# Side-chain edits in a minibinder against a YdhG-like protein

The target is a YdhG-like domain-containing protein from the Terrabacteria group.

Target sequence: MNEIDQYILQYPLELQHKLQEIRNIIKEAAPEATEKISWRMPTFYLNGNLVHFALHKAHIGFYPGAEGVEQFKHKLGDYKYSKGAIQFPLSKPLPKELITEIVKFRVVENNNK

Starting binder sequence: MYKVILERLSENTWKLEISSGGKYIVKIIIEKRKDDNGEIYYEAYIAIKNLETGKVLQPPSDMARSIEEVIAMGIEYLENAEEFEQ

A model of the two together, with the target as the first chain:
């Protein structure tokens, strides 16, 4: 059983589905990345930490790194963000296309380092 | 048990140090910001230092609704510092 599987299984089923959804979006965008836990968060790794995500009380925290936020901040709309984190409310559908774009940007960034 | 030192560096910036007498110390730079709706939040830039080796670990930065939440985050990082260093 994968460490991210264990992280997801600790939550109620409806939250598991949402966590699995963001996990799958990232996996599809970065098929060569490996999965691990870092900082007690689900983490994708490709030539360094690629992105993290974690469940919070009312949102999923997405951590694509400072450049991942900066490059896409004009596409975040009403999502709350900081220099290193974007918040996806649990009350709203996940923005699959936006997450895919950010992850693919991070893949290119990590492969060029 | 925790020694918490909070120092204001400027109008919107603080330095926070948390220790417990062990080999780790947590240092956080806190920046007060406003989101697009004018709501105040605090961004936390976190470093965990092993005082015996000098090694520094930097988790991803994060945001909080209050300085009290940042202090709670720092205590959690201090309590789990050895696990994070592995």
């Amino acid at each position: 059983m994968n460490e991210i599987d264990q992280y997801i299984l600790q939550y109620p089923l409806e939250l598991q589905h949402k966590l699995q959804e963001i996990r799958n979006i990232i996996k599809e965008a970065a098929p060569e990345a490996t999965e691990k836990i870092s900082w007690r968060m689900p983490t994708f790794y490709l030539n360094g930490n690629l992105v993290h995500f974690a469940l919070h009380k009312a949102h999923i925290g997405f951590y694509p790194g400072a450049e991942g936020v900066e490059q896409f901040k004009h596409k975040l709309g009403d999502y709350k963000y900081s220099k290193g984190a974007i918040q996806f409310p649990l009350s709203k559908p996940l923005p699959k296309e936006l997450i895919t774009e950010i992850v693919k940007f991070r893949v290119v960034e990590n492969n060029n380092k | 048990m925790y020694k918490v030192i909070l120092e204001r560096l400027s109008e919107n910036t603080w330095k926070l140090e948390i220790s417990s007498g062990g080999k780790y110390i947590v240092k956080i730079i806190i920046e007060k910001r406003k989101d697009d709706n004018g709501e105040i939040y605090y961004e936390a830039y976190i470093a965990i230092k092993n005082l015996e080796t000098g090694k520094v670990l930097q988790p991803p930065s994060d945001m909080a609704r209050s300085i009290e939440e940042v202090i709670a985050m720092g205590i959690e990082y201090l309590e789990n510092a050895e696990e994070f260093e592995q």

All structures and effects on binding here are computed estimates, and none has been measured.

## D35S and E43D

Does binding get worse or better when the starting design receives D35S and E43D?

Better, the prediction says. Binder D35 only grazes target K80, and serine there has no lasting contact. On strand 4, the shorter D43 keeps the hydrogen bond to the backbone of target K83 and still rests on S82, but stops packing against K83. These contacts do not clearly explain the gain, and neither edit can be credited alone. Both carry forward into the reference, the best design so far, on which each new variant is built.

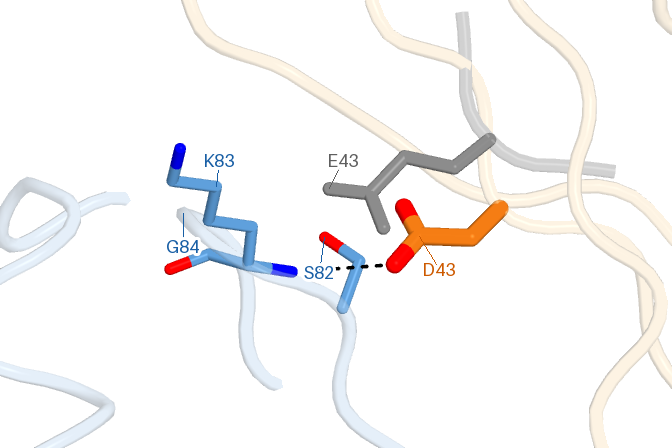
E43D beside target S82, K83 and G84, with the old side chain gray, the new one orange and target residues blue. The close-ups each come from a single predicted structure, whose polar contacts are dashed; only those that persist from model to model count as bonds in the text.

## D62S

Does D62S weaken or strengthen the binder's grip?

It is predicted to weaken it. On strand 6, binder D62 lies against target Y63 and hydrogen-bonds to it. Serine loses both contacts, probably because it is too short, and a new hydrogen bond from binder S61 to target S82 does not appear to compensate. The reference keeps D62.

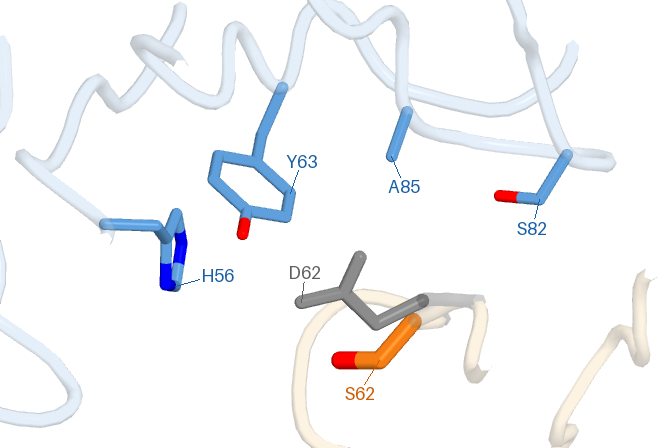
D62S with target H56, Y63, S82 and A85.

## P59L

True or false: do the P59L variant and the reference bind about equally?

False; the variant is predicted to bind far worse. Binder P59 sits in a loop against target W39. With leucine the binder cannot be placed reliably, so the new contacts are unknown. Proline restricts the backbone and may hold this loop in a shape that fits the tryptophan. The edit is dropped.

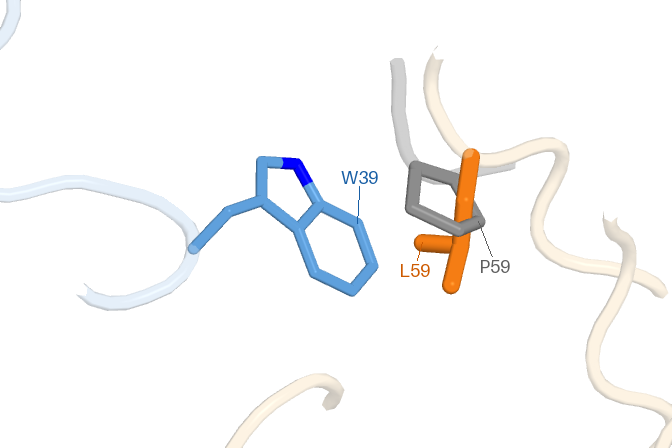
P59L near target W39, with the variant laid onto the reference's pose.

## F84Y

What is the expected binding outcome of F84Y?

Probably unchanged binding. Either ring at this helix position packs against target W39 and R40, so the added hydroxyl seems to be tolerated without contributing. F84 stays.

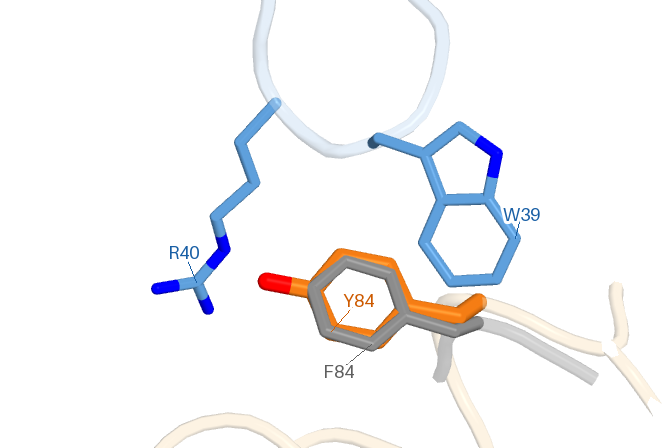
F84Y beside target W39 and R40.

## Y45D

Following Y45D, how does the binder compare with the reference?

Its predicted binding is far better. The tyrosine on strand 4 lies against target K83, whereas aspartate forms a salt bridge with it. A negative partner probably suits this lysine better than a neutral ring does. Elsewhere, binder Y41 gains packing on target K80 and binder S61 a hydrogen bond to target S82, although binder D36 comes near the like charge of target D78. Y45D joins the reference.

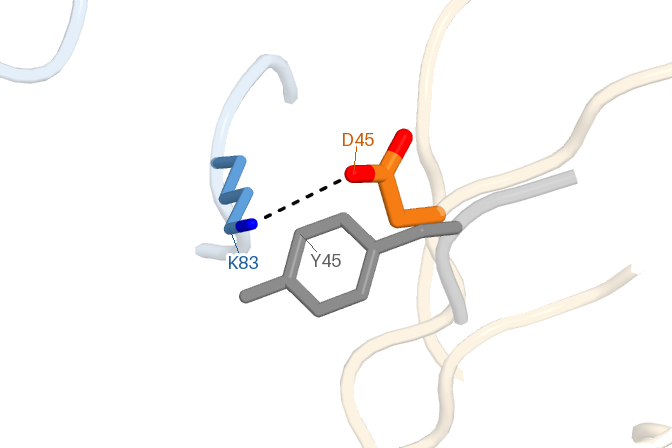
Y45D beside target K83.

## R33V and L57K

Does binding get worse or better with R33V and L57K together?

Worse, according to the prediction. On strand 3, binder R33 brushes target Y81, S82 and K83, while valine makes no stable contact. On strand 5, lysine packs against target W39 as leucine did. Binder Y41 loses its packing on target K80, which may matter, though the close approach of binder D36 to target D78 also disappears. The cost cannot be assigned to either edit, and neither is kept.

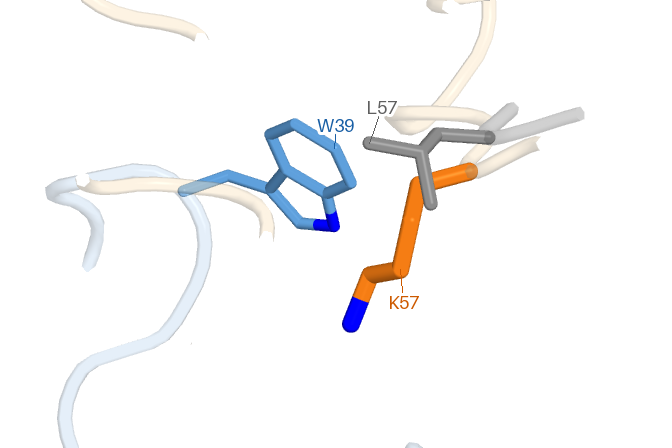
L57K beside target W39.

## D62F

Does D62F loosen or tighten the binder's hold on the target?

It loosens the modelled hold greatly. Phenylalanine gives up the hydrogen bond and packing with target Y63 and only skims S82. An aromatic ring might seem a natural partner for tyrosine, but this site apparently calls for a compact hydrogen-bond acceptor. D62 remains.

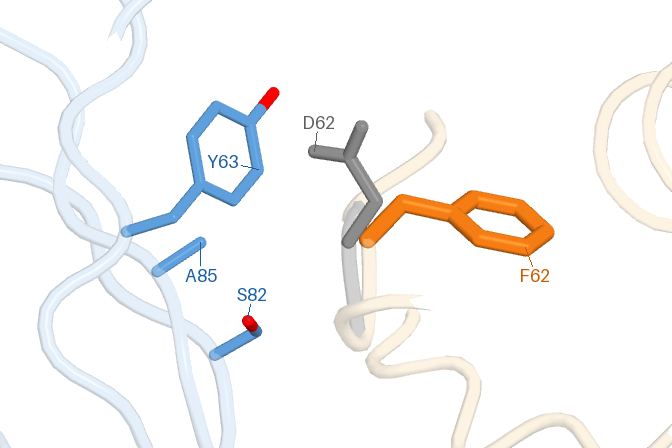
D62F with target Y63, S82 and A85.

## D62S in the presence of D45

Is it true or false that the D62S variant binds about as well as the reference, which now carries D45?

False; its computed binding is far worse. Serine again loses the hydrogen bond and packing with target Y63, leaving only a faint touch on S82. The salt bridge from binder D45 does not seem to make D62 dispensable, and the reference is unchanged.

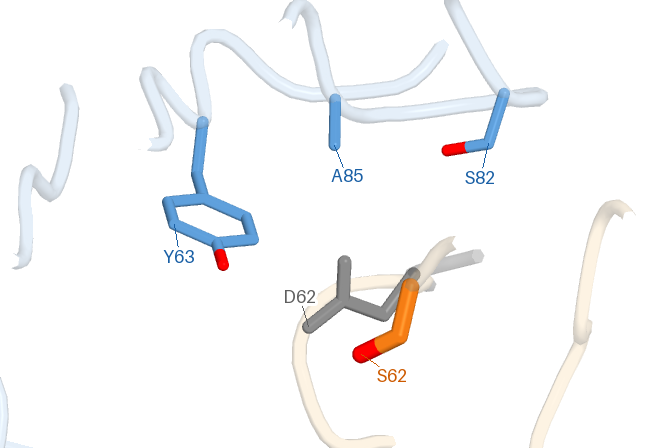
D62S with target Y63, S82 and A85.

## D36L and I48Q

What binding outcome is expected from D36L with I48Q?

Probably no real change. Leucine in the binder's loop removes a negative charge near target D78 and rests on G77. On strand 4, glutamine lies against target W39 as isoleucine did. Both edits could be neutral, or relief of repulsion could offset a more polar contact with the tryptophan. Neither carries forward.

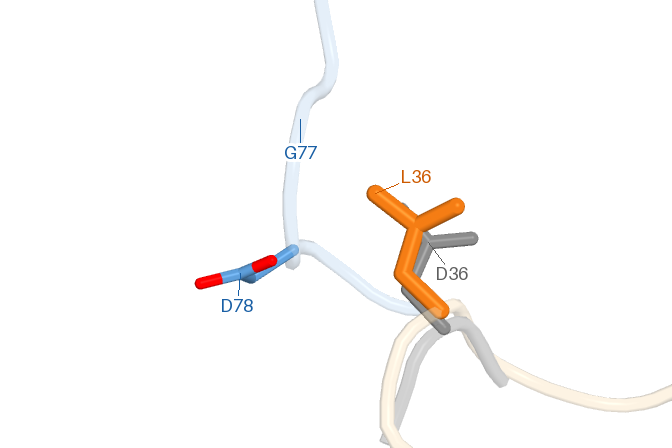
D36L near target G77 and D78.

## E39G

After E39G, how does binding compare with that of the reference?

It is predicted to be far worse. Binder E39, on strand 4, packs against target K80 and forms a salt bridge with it. Glycine has no side chain to do either. That loss is the likely cause, and glycine may also make the strand less stable. E39 is retained.

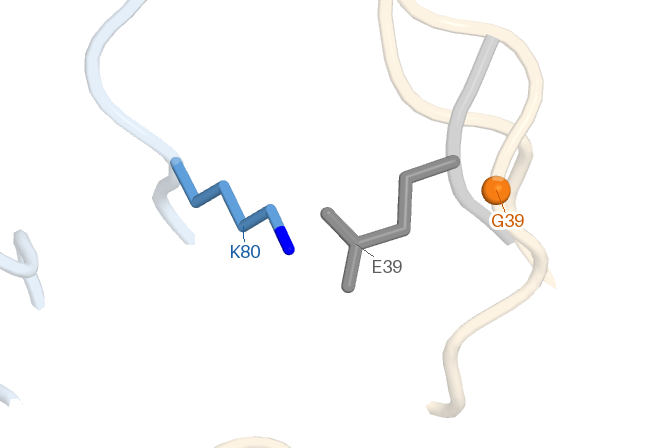
E39G beside target K80.

## S61L

Is binding worse or better in the S61L variant?

Far worse, as modelled. From its loop, binder S61 hydrogen-bonds to target S82 and the backbone of G84. Leucine packs against target K83 and G84 instead, apparently a poor exchange for those bonds. Binder Y41 and M63 also lose their packing on target K80, with Y41 now meeting target S82. The serine stays.

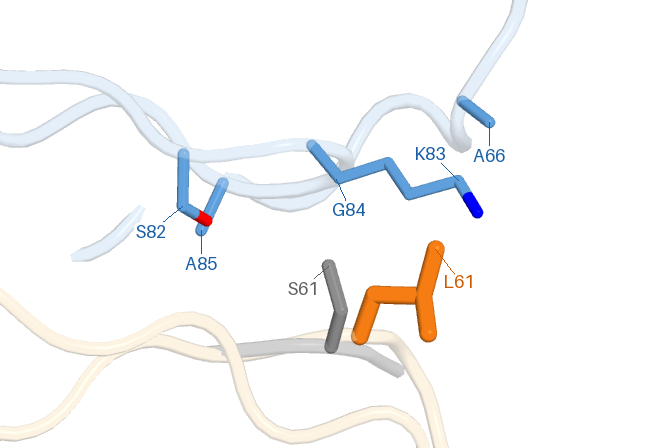
S61L among target A66, S82, K83, G84 and A85.

## P59N

Would P59N weaken or strengthen the grip on the target?

It is expected to weaken it sharply. As with leucine, replacing the proline that rests on target W39 leaves no trustworthy bound arrangement. Since a polar and a nonpolar replacement both fare badly, proline's ring and backbone restraint probably matter more than hydrophobicity alone. P59 stays.

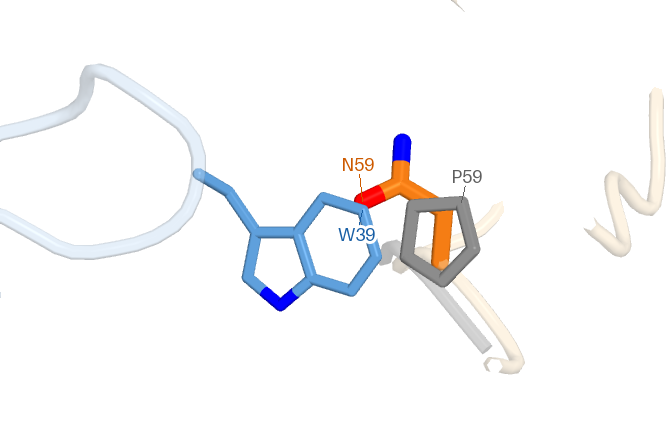
P59N near target W39, with the variant superimposed on the reference's pose.

## Y77L

True or false: is binding about equal for the Y77L variant and the reference?

True, as far as the prediction goes. Binder Y77, in the helix, packs against target W39, which leucine hardly reaches. Several other binder residues also meet that tryptophan, which may make this contact expendable. The reference keeps Y77.

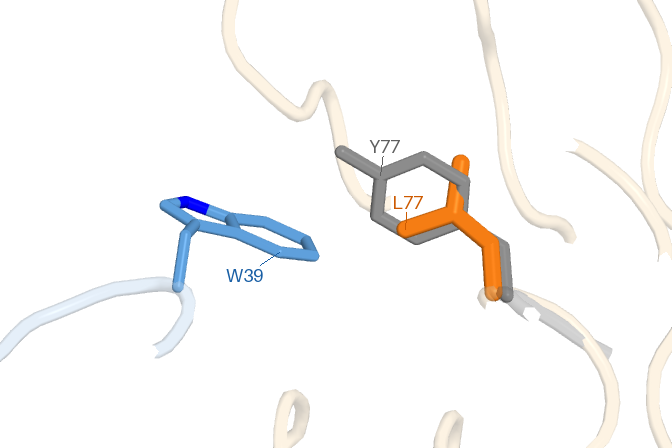
Y77L beside target W39.

## S35D and D62E

What is the expected effect of S35D together with D62E?

Probably much diminished binding. Binder S35 only grazes target K80, whereas aspartate forms a salt bridge with it, and binder E62 keeps the hydrogen bond and packing with target Y63. The contacts therefore do not explain the loss. Glutamate's extra length might strain the neighboring binder loop, but its effect cannot be separated from that of S35D. Both edits are dropped.

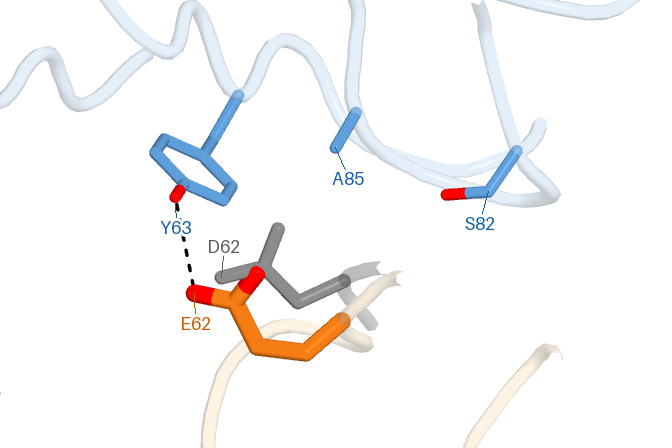
D62E with target Y63, S82 and A85.

## R65D

Following R65D, how does the binder fare against the reference?

It is predicted to bind better. The loop arginine has no lasting target contact, while aspartate makes a salt bridge with target K80. Reversing the charge plausibly helps by giving that lysine another acidic partner alongside binder E39. The gain comes despite lost packing of binder L57 on target W39 and binder P60 on target H52. R65D enters the reference.

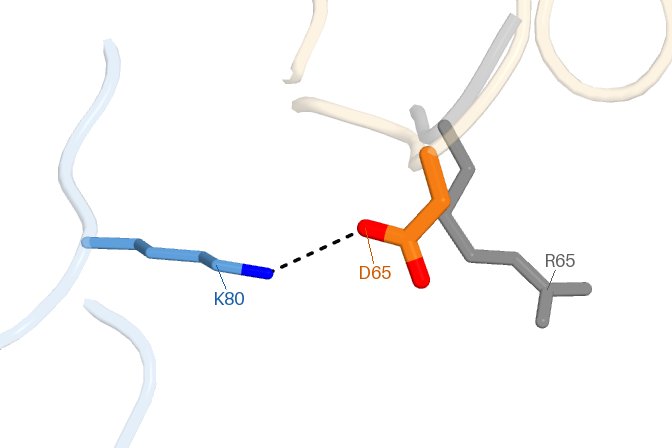
R65D beside target K80.

## R33Y and L57E

Do R33Y and L57E make binding worse or better?

Most likely neither; predicted binding is about the same. Both old side chains have only glancing contacts, whereas binder Y33 packs against target S82 and binder E57 against target W39. Binder E76 gains a salt bridge with target R40, and binder P60 regains target H52. Target S82 gains a hydrogen bond with binder D43 but loses those with binder S61 and the D62 backbone, so gains and losses may cancel. Neither edit is kept.

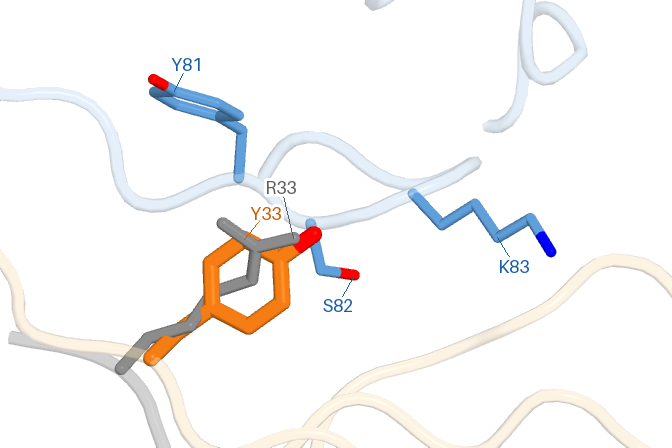
R33Y with target Y81, S82 and K83.

## D35S, E43D, Y45D and R65D combined

The best design overall carries these four edits and is predicted to bind far better than the start, with a confidently modelled interface.

Final binder sequence: MYKVILERLSENTWKLEISSGGKYIVKIIIEKRKSDNGEIYYDADIAIKNLETGKVLQPPSDMADSIEEVIAMGIEYLENAEEFEQ

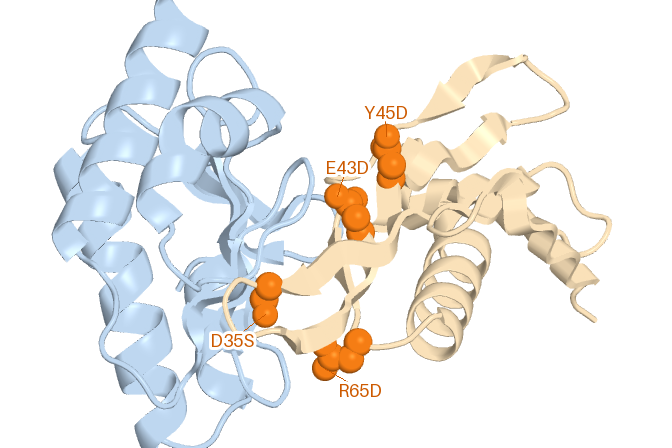
The whole final complex, with the target pale blue, the binder pale orange and side chains that differ from the start as orange spheres.

## What this target wants from a binder

The predictions favor acidic side chains facing the target's lysines: binder D45 for target K83, and binder E39 and D65 for target K80. An added salt bridge is no guarantee, however, as the variant pairing S35D with D62E shows.

They also favor a precise fit along binder positions 59 to 62: proline at 59 against target W39, a small hydrogen-bonding serine at 61 for target S82 and G84, and aspartate at 62 for target Y63. Every variant that alters one of these three fares worse. Beside them, binder P60 and M63 pack broadly against the target, though no variant tests them.

Other contacts around target W39 and R40 appear more forgiving, accepting leucine at binder position 77 or tyrosine at 84 without predicted gain or loss. The changes to avoid are replacing binder P59, putting a bulky nonpolar group at 61 or 62, trimming D62 to serine, and removing the acidic side chain at 39.